Side-chain replacements in a nanobody modelled against ribosomal protein S6

The target is ribosomal protein S6 from Glaucocystis, and the sequence used may cover only one domain. The site is a largely helical surface that mixes charged side chains with leucines.

Target sequence: MSITTLKKLQNLNDYETVYILKPDLTASSIMEDIQKYQSLLLEKGADKFIIQNRGKCELVNPVNKFTYGVYVQMNYKAEGKIISLLEKALRLNENVLRFLTIKK

Starting nanobody: EVQLQASGGGLVQAGGSLRLSCAASRSIFDVVYAGWYRQAPGKQRELVASIYKSGKTYYPDSVKGRFAISRDNAENTVYLQMNSLKPEDTAVYYCNTLSSDADEFWGQGTQVTVSS

In silico complex, binder last:
Amino acid sequence: MSITTLKKLQNLNDYETVYILKPDLTASSIMEDIQKYQSLLLEKGADKFIIQNRGKCELVNPVNKFTYGVYVQMNYKAEGKIISLLEKALRLNENVLRFLTIKK
Amino acid sequence: EVQLQASGGGLVQAGGSLRLSCAASRSIFDVVYAGWYRQAPGKQRELVASIYKSGKTYYPDSVKGRFAISRDNAENTVYLQMNSLKPEDTAVYYCNTLSSDADEFWGQGTQVTVSS
């Protein structure tokens, strides 16, 4: 069996992570954060990524006086144990205002 | 704990070159991302180069074609080759890594000063 086949025999779940970035980031900084988190998850065996930059949107509840943020939605398949690694990285990034992961 | 030591800065005339080094205290094999950032007085820190474990690189337009990032796992070092330097490249340069365990580390800055 291949490494990919063994991973499919593991308990892979569908996840959606939405994270909100500071509204004044350049397009390059936004792309960098997206690629950084995707690379972290890829290293840990996640796949089937669909990543959407939903653009600058108004926040229902302002965060640290920010009333807008850049919403990034990331849908992927992964083992549940790697979600803690992703959220650790998001929590430490000063440009991330808020994040939420939902198991689908 | 990983320590990152950034070095190679200095004073250089416009049009000159410098090579910055970011030496890690342990293996960088599991580093999924490495980047070089710079901060000039009174300005926000900005990304100037990044490299992923895959080998993919990224550069903003302000340095594209002049700067080149690379990594050497055998020497546990990330490099920034800076060519055709301009006075506006004057800044403190910082290196940054993200491991596969989501540990992020920053080096101490190294000053780059480009005189006209």
């Amino acid at each position: 069996m291949s490494i990919t086949t063994l991973k499919k025999l593991q308990n892979l779940n569908d996840y959606e992570t939405v994270y909100i970035l500071k509204p004044d980031l350049t397009a390059s900084s936004i792309m960098e954060d997206i690629q950084k988190y995707q690379s972290l998850l890829l290293e840990k065996g996640a796949d089937k990524f669909i990543i959407q930059n939903r653009g600058k949107c108004e926040l229902v509840n302002p965060v640290n006086k920010f009333t807008y943020g850049v919403y990034v939605q990331m849908n992927y398949k992964a083992e549940g144990k790697i979600i803690s690694l992703l959220e650790k990285a998001l929590r430490l990034n000063e440009n991330v205002l808020r994040f939420l992961t939902i198991k689908k | 704990e990983v320590q990152l030591q950034a070095s190679g800065g200095g004073l250089v005339q416009a049009g000159g070159s410098l090579r910055l080094s970011c030496a890690a205290s342990r293996s960088i094999f599991d580093v999924v991302y490495a980047g070089w950032y710079r901060q000039a007085p009174g300005k926000q820190r900005e990304l100037v180069a990044s490299i992923y474990k895959s080998g993919k690189t990224y550069y903003p337009d302000s340095v594209k074609g002049r700067f080149a990032i690379s990594r050497d796992n055998a020497e546990n070092t990330v490099y920034l080759q800076m060519n055709s330097l301009k006075p506006e490249d004057t800044a403190v340069y910082y290196c940054n890594t993200l491991s596969s365990d989501a540990d992020e580390f920053w080096g101490q800055g190294t000053q780059v000063t480009v005189s006209s």

All structures here are computed, so every binding effect is a prediction and not a measurement. Numbering runs sequentially along each chain and follows no antibody scheme. Replacements always refer to the binder. Each design is built from, and compared with, the best one so far, called the reference.

S50F with Y52F, set against the starting reference, is predicted to bind more weakly. In CDR2, Ser50 hydrogen-bonds to target Glu32, and Tyr52 to target Glu32 and Gln35. The replacements remove both hydroxyls and add bulk at position 50. The variant has no reliable placement on the target, and the two effects cannot be separated.

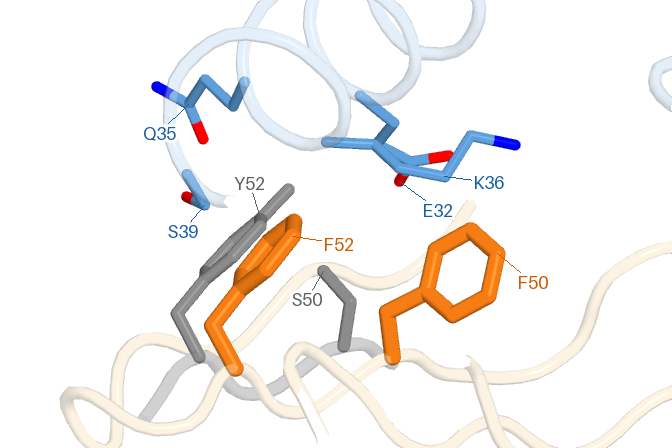
S50F and Y52F near target Glu32, Gln35, Lys36 and Ser39, with old side chains gray, new ones orange and target residues blue. These views use one predicted model apiece and draw its polar contacts as dashes; the text counts only contacts that most of the models share.

The L98R and D103E variant, modelled with the target, appears to be a weaker binder. In CDR3, Leu98 rests against target Lys36 and Asp103 forms a salt bridge with target Lys88. Arginine may be repelled by Lys36, and the longer glutamate may misalign the bridge, but the modelled complex is too uncertain to tell.

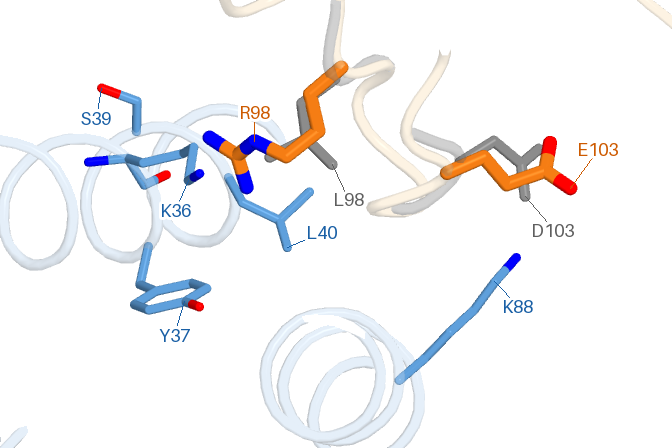
L98R and D103E overlaid on the reference pose, near target Lys36, Leu40 and Lys88.

D103S, placed in the reference, shifts predicted binding unfavorably. Serine cannot supply the negative charge that pairs with target Lys88, and no dependable binding mode emerges. Because this replacement stands alone, it suggests that the salt bridge helps anchor CDR3.

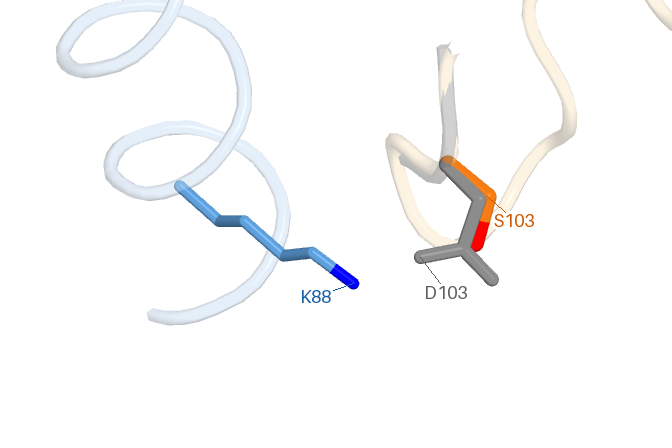
D103S overlaid on the reference pose, beside target Lys88.

With S50A, the nanobody is predicted to bind more loosely. Alanine removes only the hydroxyl that bonds to target Glu32, yet the position of the binder becomes uncertain. Crowding cannot account for this, so the hydrogen bond itself probably matters.

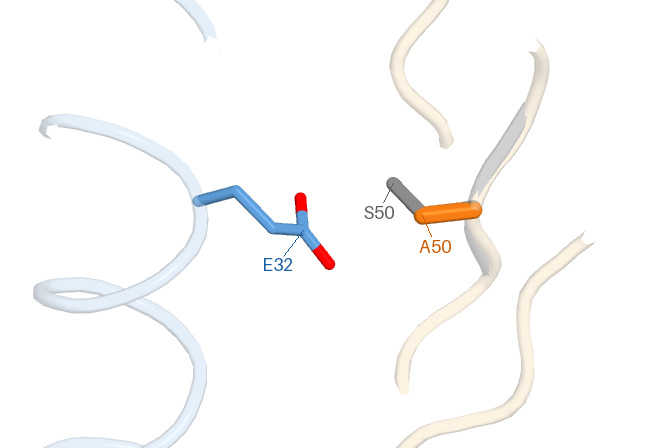
S50A overlaid on the reference pose, beside target Glu32.

Once K56Y and A102G are in the sequence, expected affinity is lower. Lys56 in CDR2 only grazes target Gln35, while Ala102 in CDR3 lies against target Leu85 and Lys88. The pair trades a charge for a ring and removes a methyl group. No trustworthy complex results, and neither change can be singled out.

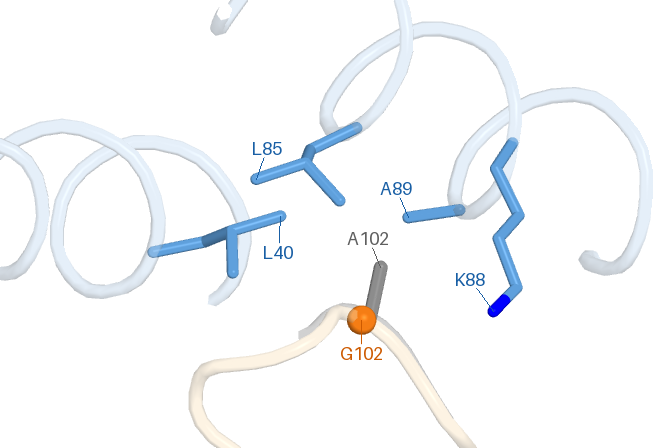
A102G overlaid on the reference pose, near target Leu85, Lys88 and Ala89.

In comparison to the reference, the binder carrying L98P and S99R shows a predicted loss of affinity. Leu98 contacts target Lys36, and Ser99 sits at the edge of target Leu40. Proline may distort CDR3, and arginine adds positive charge near a lysine-bearing surface. The placement is too doubtful to confirm either idea.

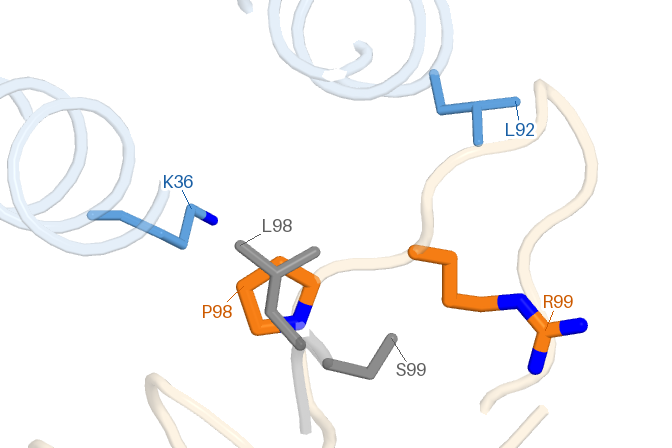
L98P and S99R overlaid on the reference pose, near target Lys36 and Leu92.

Y58D is computed to be weaker than the reference. Tyr58 in CDR2 lies against target Ser28 and hydrogen-bonds to it, whereas the aspartate variant finds no well-defined position. Aspartate lacks a ring and brings a negative charge near target Glu32, either of which could be the cause.

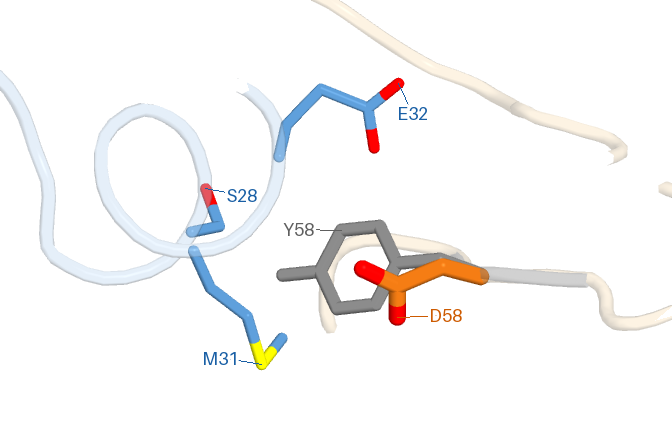
Y58D overlaid on the reference pose, near target Ser28, Met31 and Glu32.

The V32L and S50E variant also seems, in the model, to be a weaker binder. Val32 in CDR1 sits against target Glu43, where leucine needs more room. Glutamate at position 50 turns the hydrogen-bond donor for target Glu32 into a like charge. Repulsion is plausible, though the change is not isolated and the complex is unresolved.

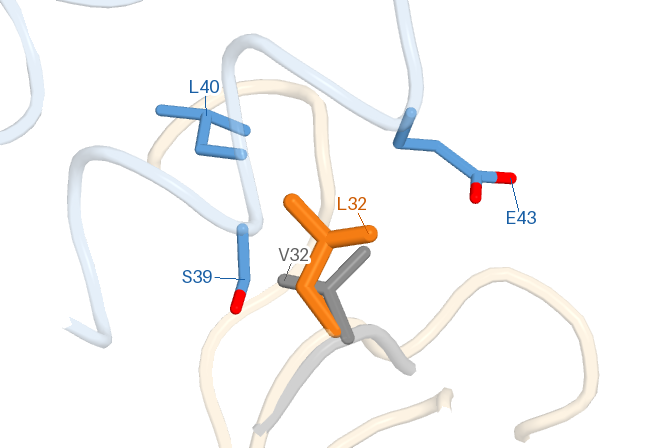
V32L overlaid on the reference pose, near target Ser39, Leu40 and Glu43.

Introducing Y33R and A102M moves predicted binding in an unfavorable direction. The CDR1 ring of Tyr33 lies across target Glu32 and Lys36, so an arginine there would meet a like charge as well as an opposite one. Methionine may overfill the space by target Leu85 and Lys88. Both readings are tentative, since the variant cannot be placed reliably.

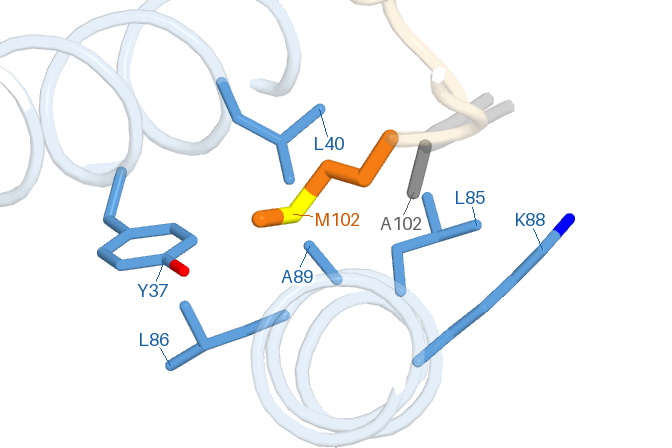
A102M overlaid on the reference pose, near target Leu40, Leu85, Lys88 and Ala89.

With Y58H, the nanobody is predicted to bind more tightly, and this design becomes the reference. The contacts with target Ser28 disappear, and histidine makes only light contact with target Glu32 and Gln35. The Ser28 bond is therefore seemingly dispensable. A compact polar ring without a negative charge may suit this spot, although such slight contacts do not explain the gain.

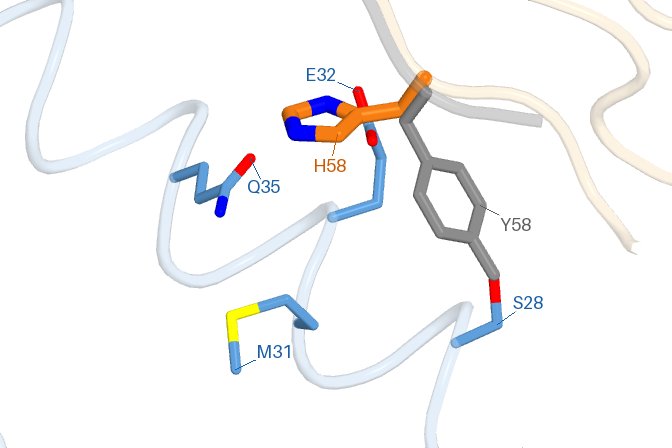
Y58H near target Ser28, Met31, Glu32 and Gln35.

Once V32S and Y33R are added, expected affinity is far lower. The pair removes the nonpolar contact of Val32 with target Glu43 and the ring that covers target Glu32 and Lys36. No credible complex remains. Both designs containing Arg33 lose ground, but each has a second replacement.

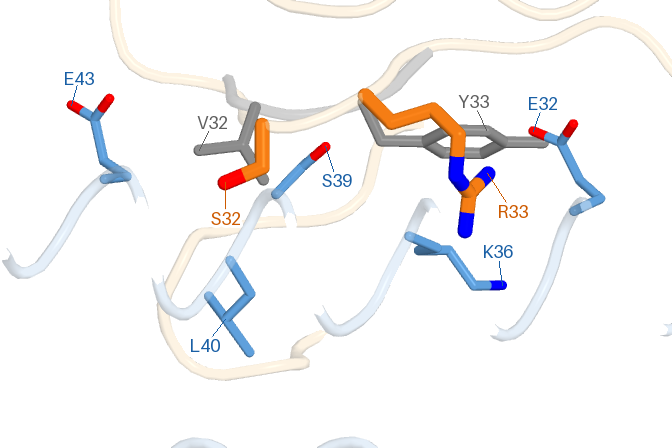
V32S and Y33R overlaid on the reference pose, near target Glu32, Lys36 and Glu43.

Relative to the reference, the binder carrying Y52F and E104S shows a predicted gain in affinity, and both replacements are carried forward. Phe52 gives up the hydrogen bond to target Glu32 but lies against Glu32, Gln35 and Ser39, suggesting that the ring matters more than the hydroxyl. In CDR3, Glu104 only brushes target Lys36 and Leu92, and Ser104 makes no lasting contact.

Elsewhere, the binder's framework residues Tyr37 and Gln44 gain hydrogen bonds to target Lys36 and Asp24, respectively, while Leu98 loses its contact with Lys36. The gain cannot be assigned to either replacement. The earlier loss with Y52F may reflect its partner, S50F, although the background also differs.

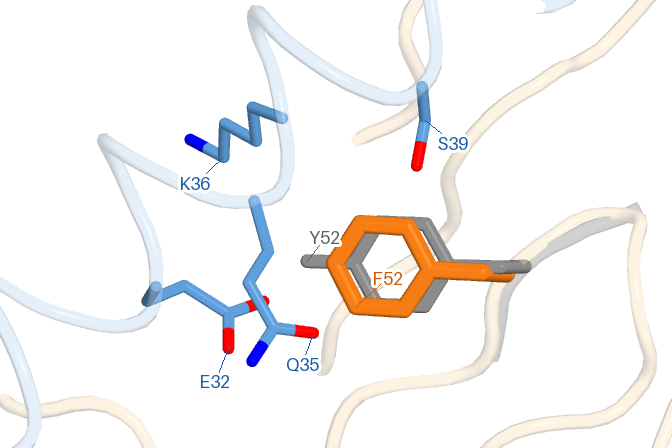
Y52F near target Glu32, Gln35, Lys36 and Ser39.

S50V with F52Y is predicted to be far weaker than the reference. Valine cannot hydrogen-bond to target Glu32, and restoring the hydroxyl at position 52 does not yield a dependable complex. Tyr52 is compatible with the site in earlier references, so the loss of Ser50 is the likelier cause.

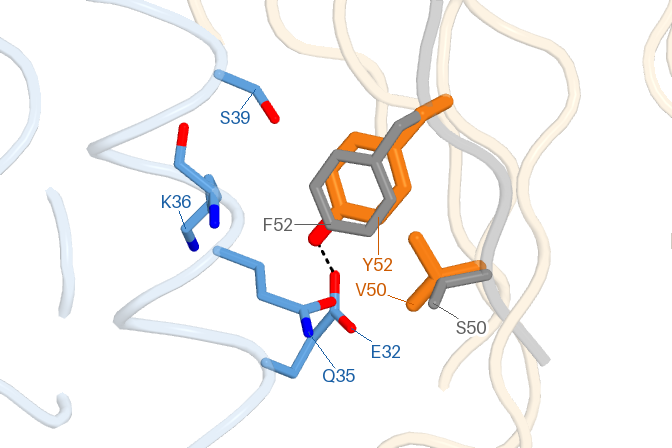
S50V and F52Y near target Glu32, Gln35, Lys36 and Ser39.

The Y33I and D103E variant, as modelled, appears to be a much weaker binder. In this reference Tyr33 hydrogen-bonds to target Glu32 as well as covering Glu32 and Lys36, and isoleucine has neither hydroxyl nor ring. Glutamate again lengthens the acid facing target Lys88. The binding mode is uncertain, so their shares of the loss are unknown.

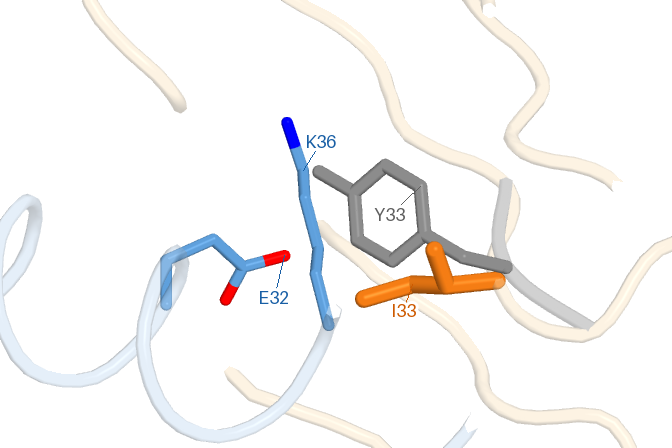
Y33I overlaid on the reference pose, near target Glu32 and Lys36.

S50R and S99R, placed in the reference, shift predicted binding very unfavorably. Arginine at position 50 could in principle pair with target Glu32, but it is much larger than serine and may approach target Lys36. Arg99 replaces a marginal contact with target Leu40. With no reliable structure, crowding and repulsion remain conjectures.

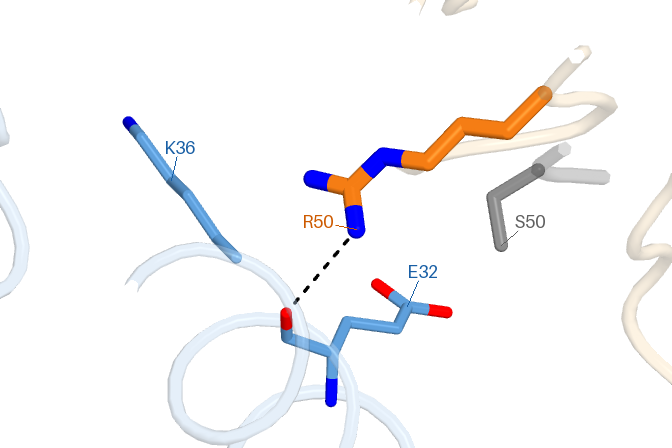
S50R near target Glu32 and Lys36.

With S99W and A102G, the nanobody is predicted to bind far more tightly, and this design becomes the reference. Ala102 lies against target Leu85, Lys88 and Ala89, whereas Gly102 forms a backbone-to-backbone hydrogen bond with Ala89. Removing the methyl group may let the loop approach more closely. Trp99, like serine, only grazes target Leu40. Binder Val32 gains contact with Leu40, and binder Asp101 loses its salt bridge to target Lys44.

Neither replacement is isolated. A102G also occurs in the weaker design with K56Y, so any benefit from glycine probably depends on its surroundings.

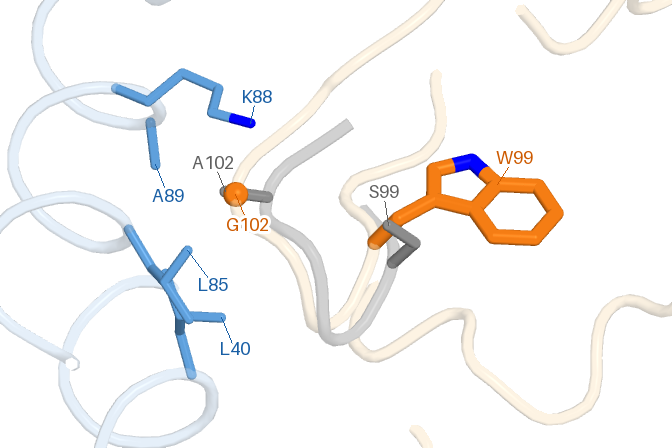
S99W and A102G near target Leu40, Leu85, Lys88 and Ala89.

This design is the best overall. It carries Y52F, Y58H, S99W, A102G and E104S, has a confidently modelled interface, and is predicted to bind far better than the start.

Final nanobody: EVQLQASGGGLVQAGGSLRLSCAASRSIFDVVYAGWYRQAPGKQRELVASIFKSGKTHYPDSVKGRFAISRDNAENTVYLQMNSLKPEDTAVYYCNTLWSDGDSFWGQGTQVTVSS

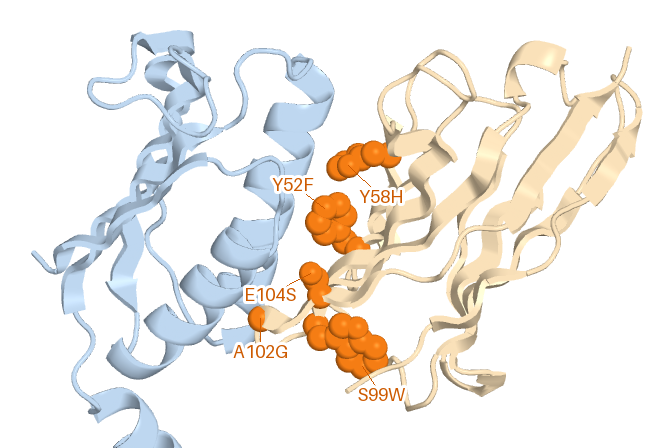
The final complex, with the target pale blue, the binder pale orange and the side chains that differ from the start as orange spheres.

The predictions favor a binder that surrounds target Glu32 with hydrogen-bonding side chains: a small serine at position 50, tyrosine at 33 and histidine at 58, which in the final model also bonds to target Gln35. They favor an aromatic ring at 52 against target Gln35, Lys36 and Ser39, with no need for a hydroxyl. Binder Val32 and Leu98 supply nonpolar contact with target Leu40 and Lys36, respectively, and binder Lys53 pairs with target Glu43. In CDR3, the models favor aspartate at 103 for target Lys88, and glycine at 102, in the company of Trp99, for backbone contact with target Ala89. The framework adds polar links from Tyr37, Gln44 and Arg45 to target Lys36, Asp24 and Glu94, respectively.

The clearest changes to avoid, each predicted to weaken binding on its own, are removing the hydroxyl at 50, removing the charge at 103 and placing aspartate at 58. Larger residues at 50, replacements of Tyr33 or Leu98, arginine at 99 and glutamate at 103 also look unfavorable, though that evidence comes only from paired replacements.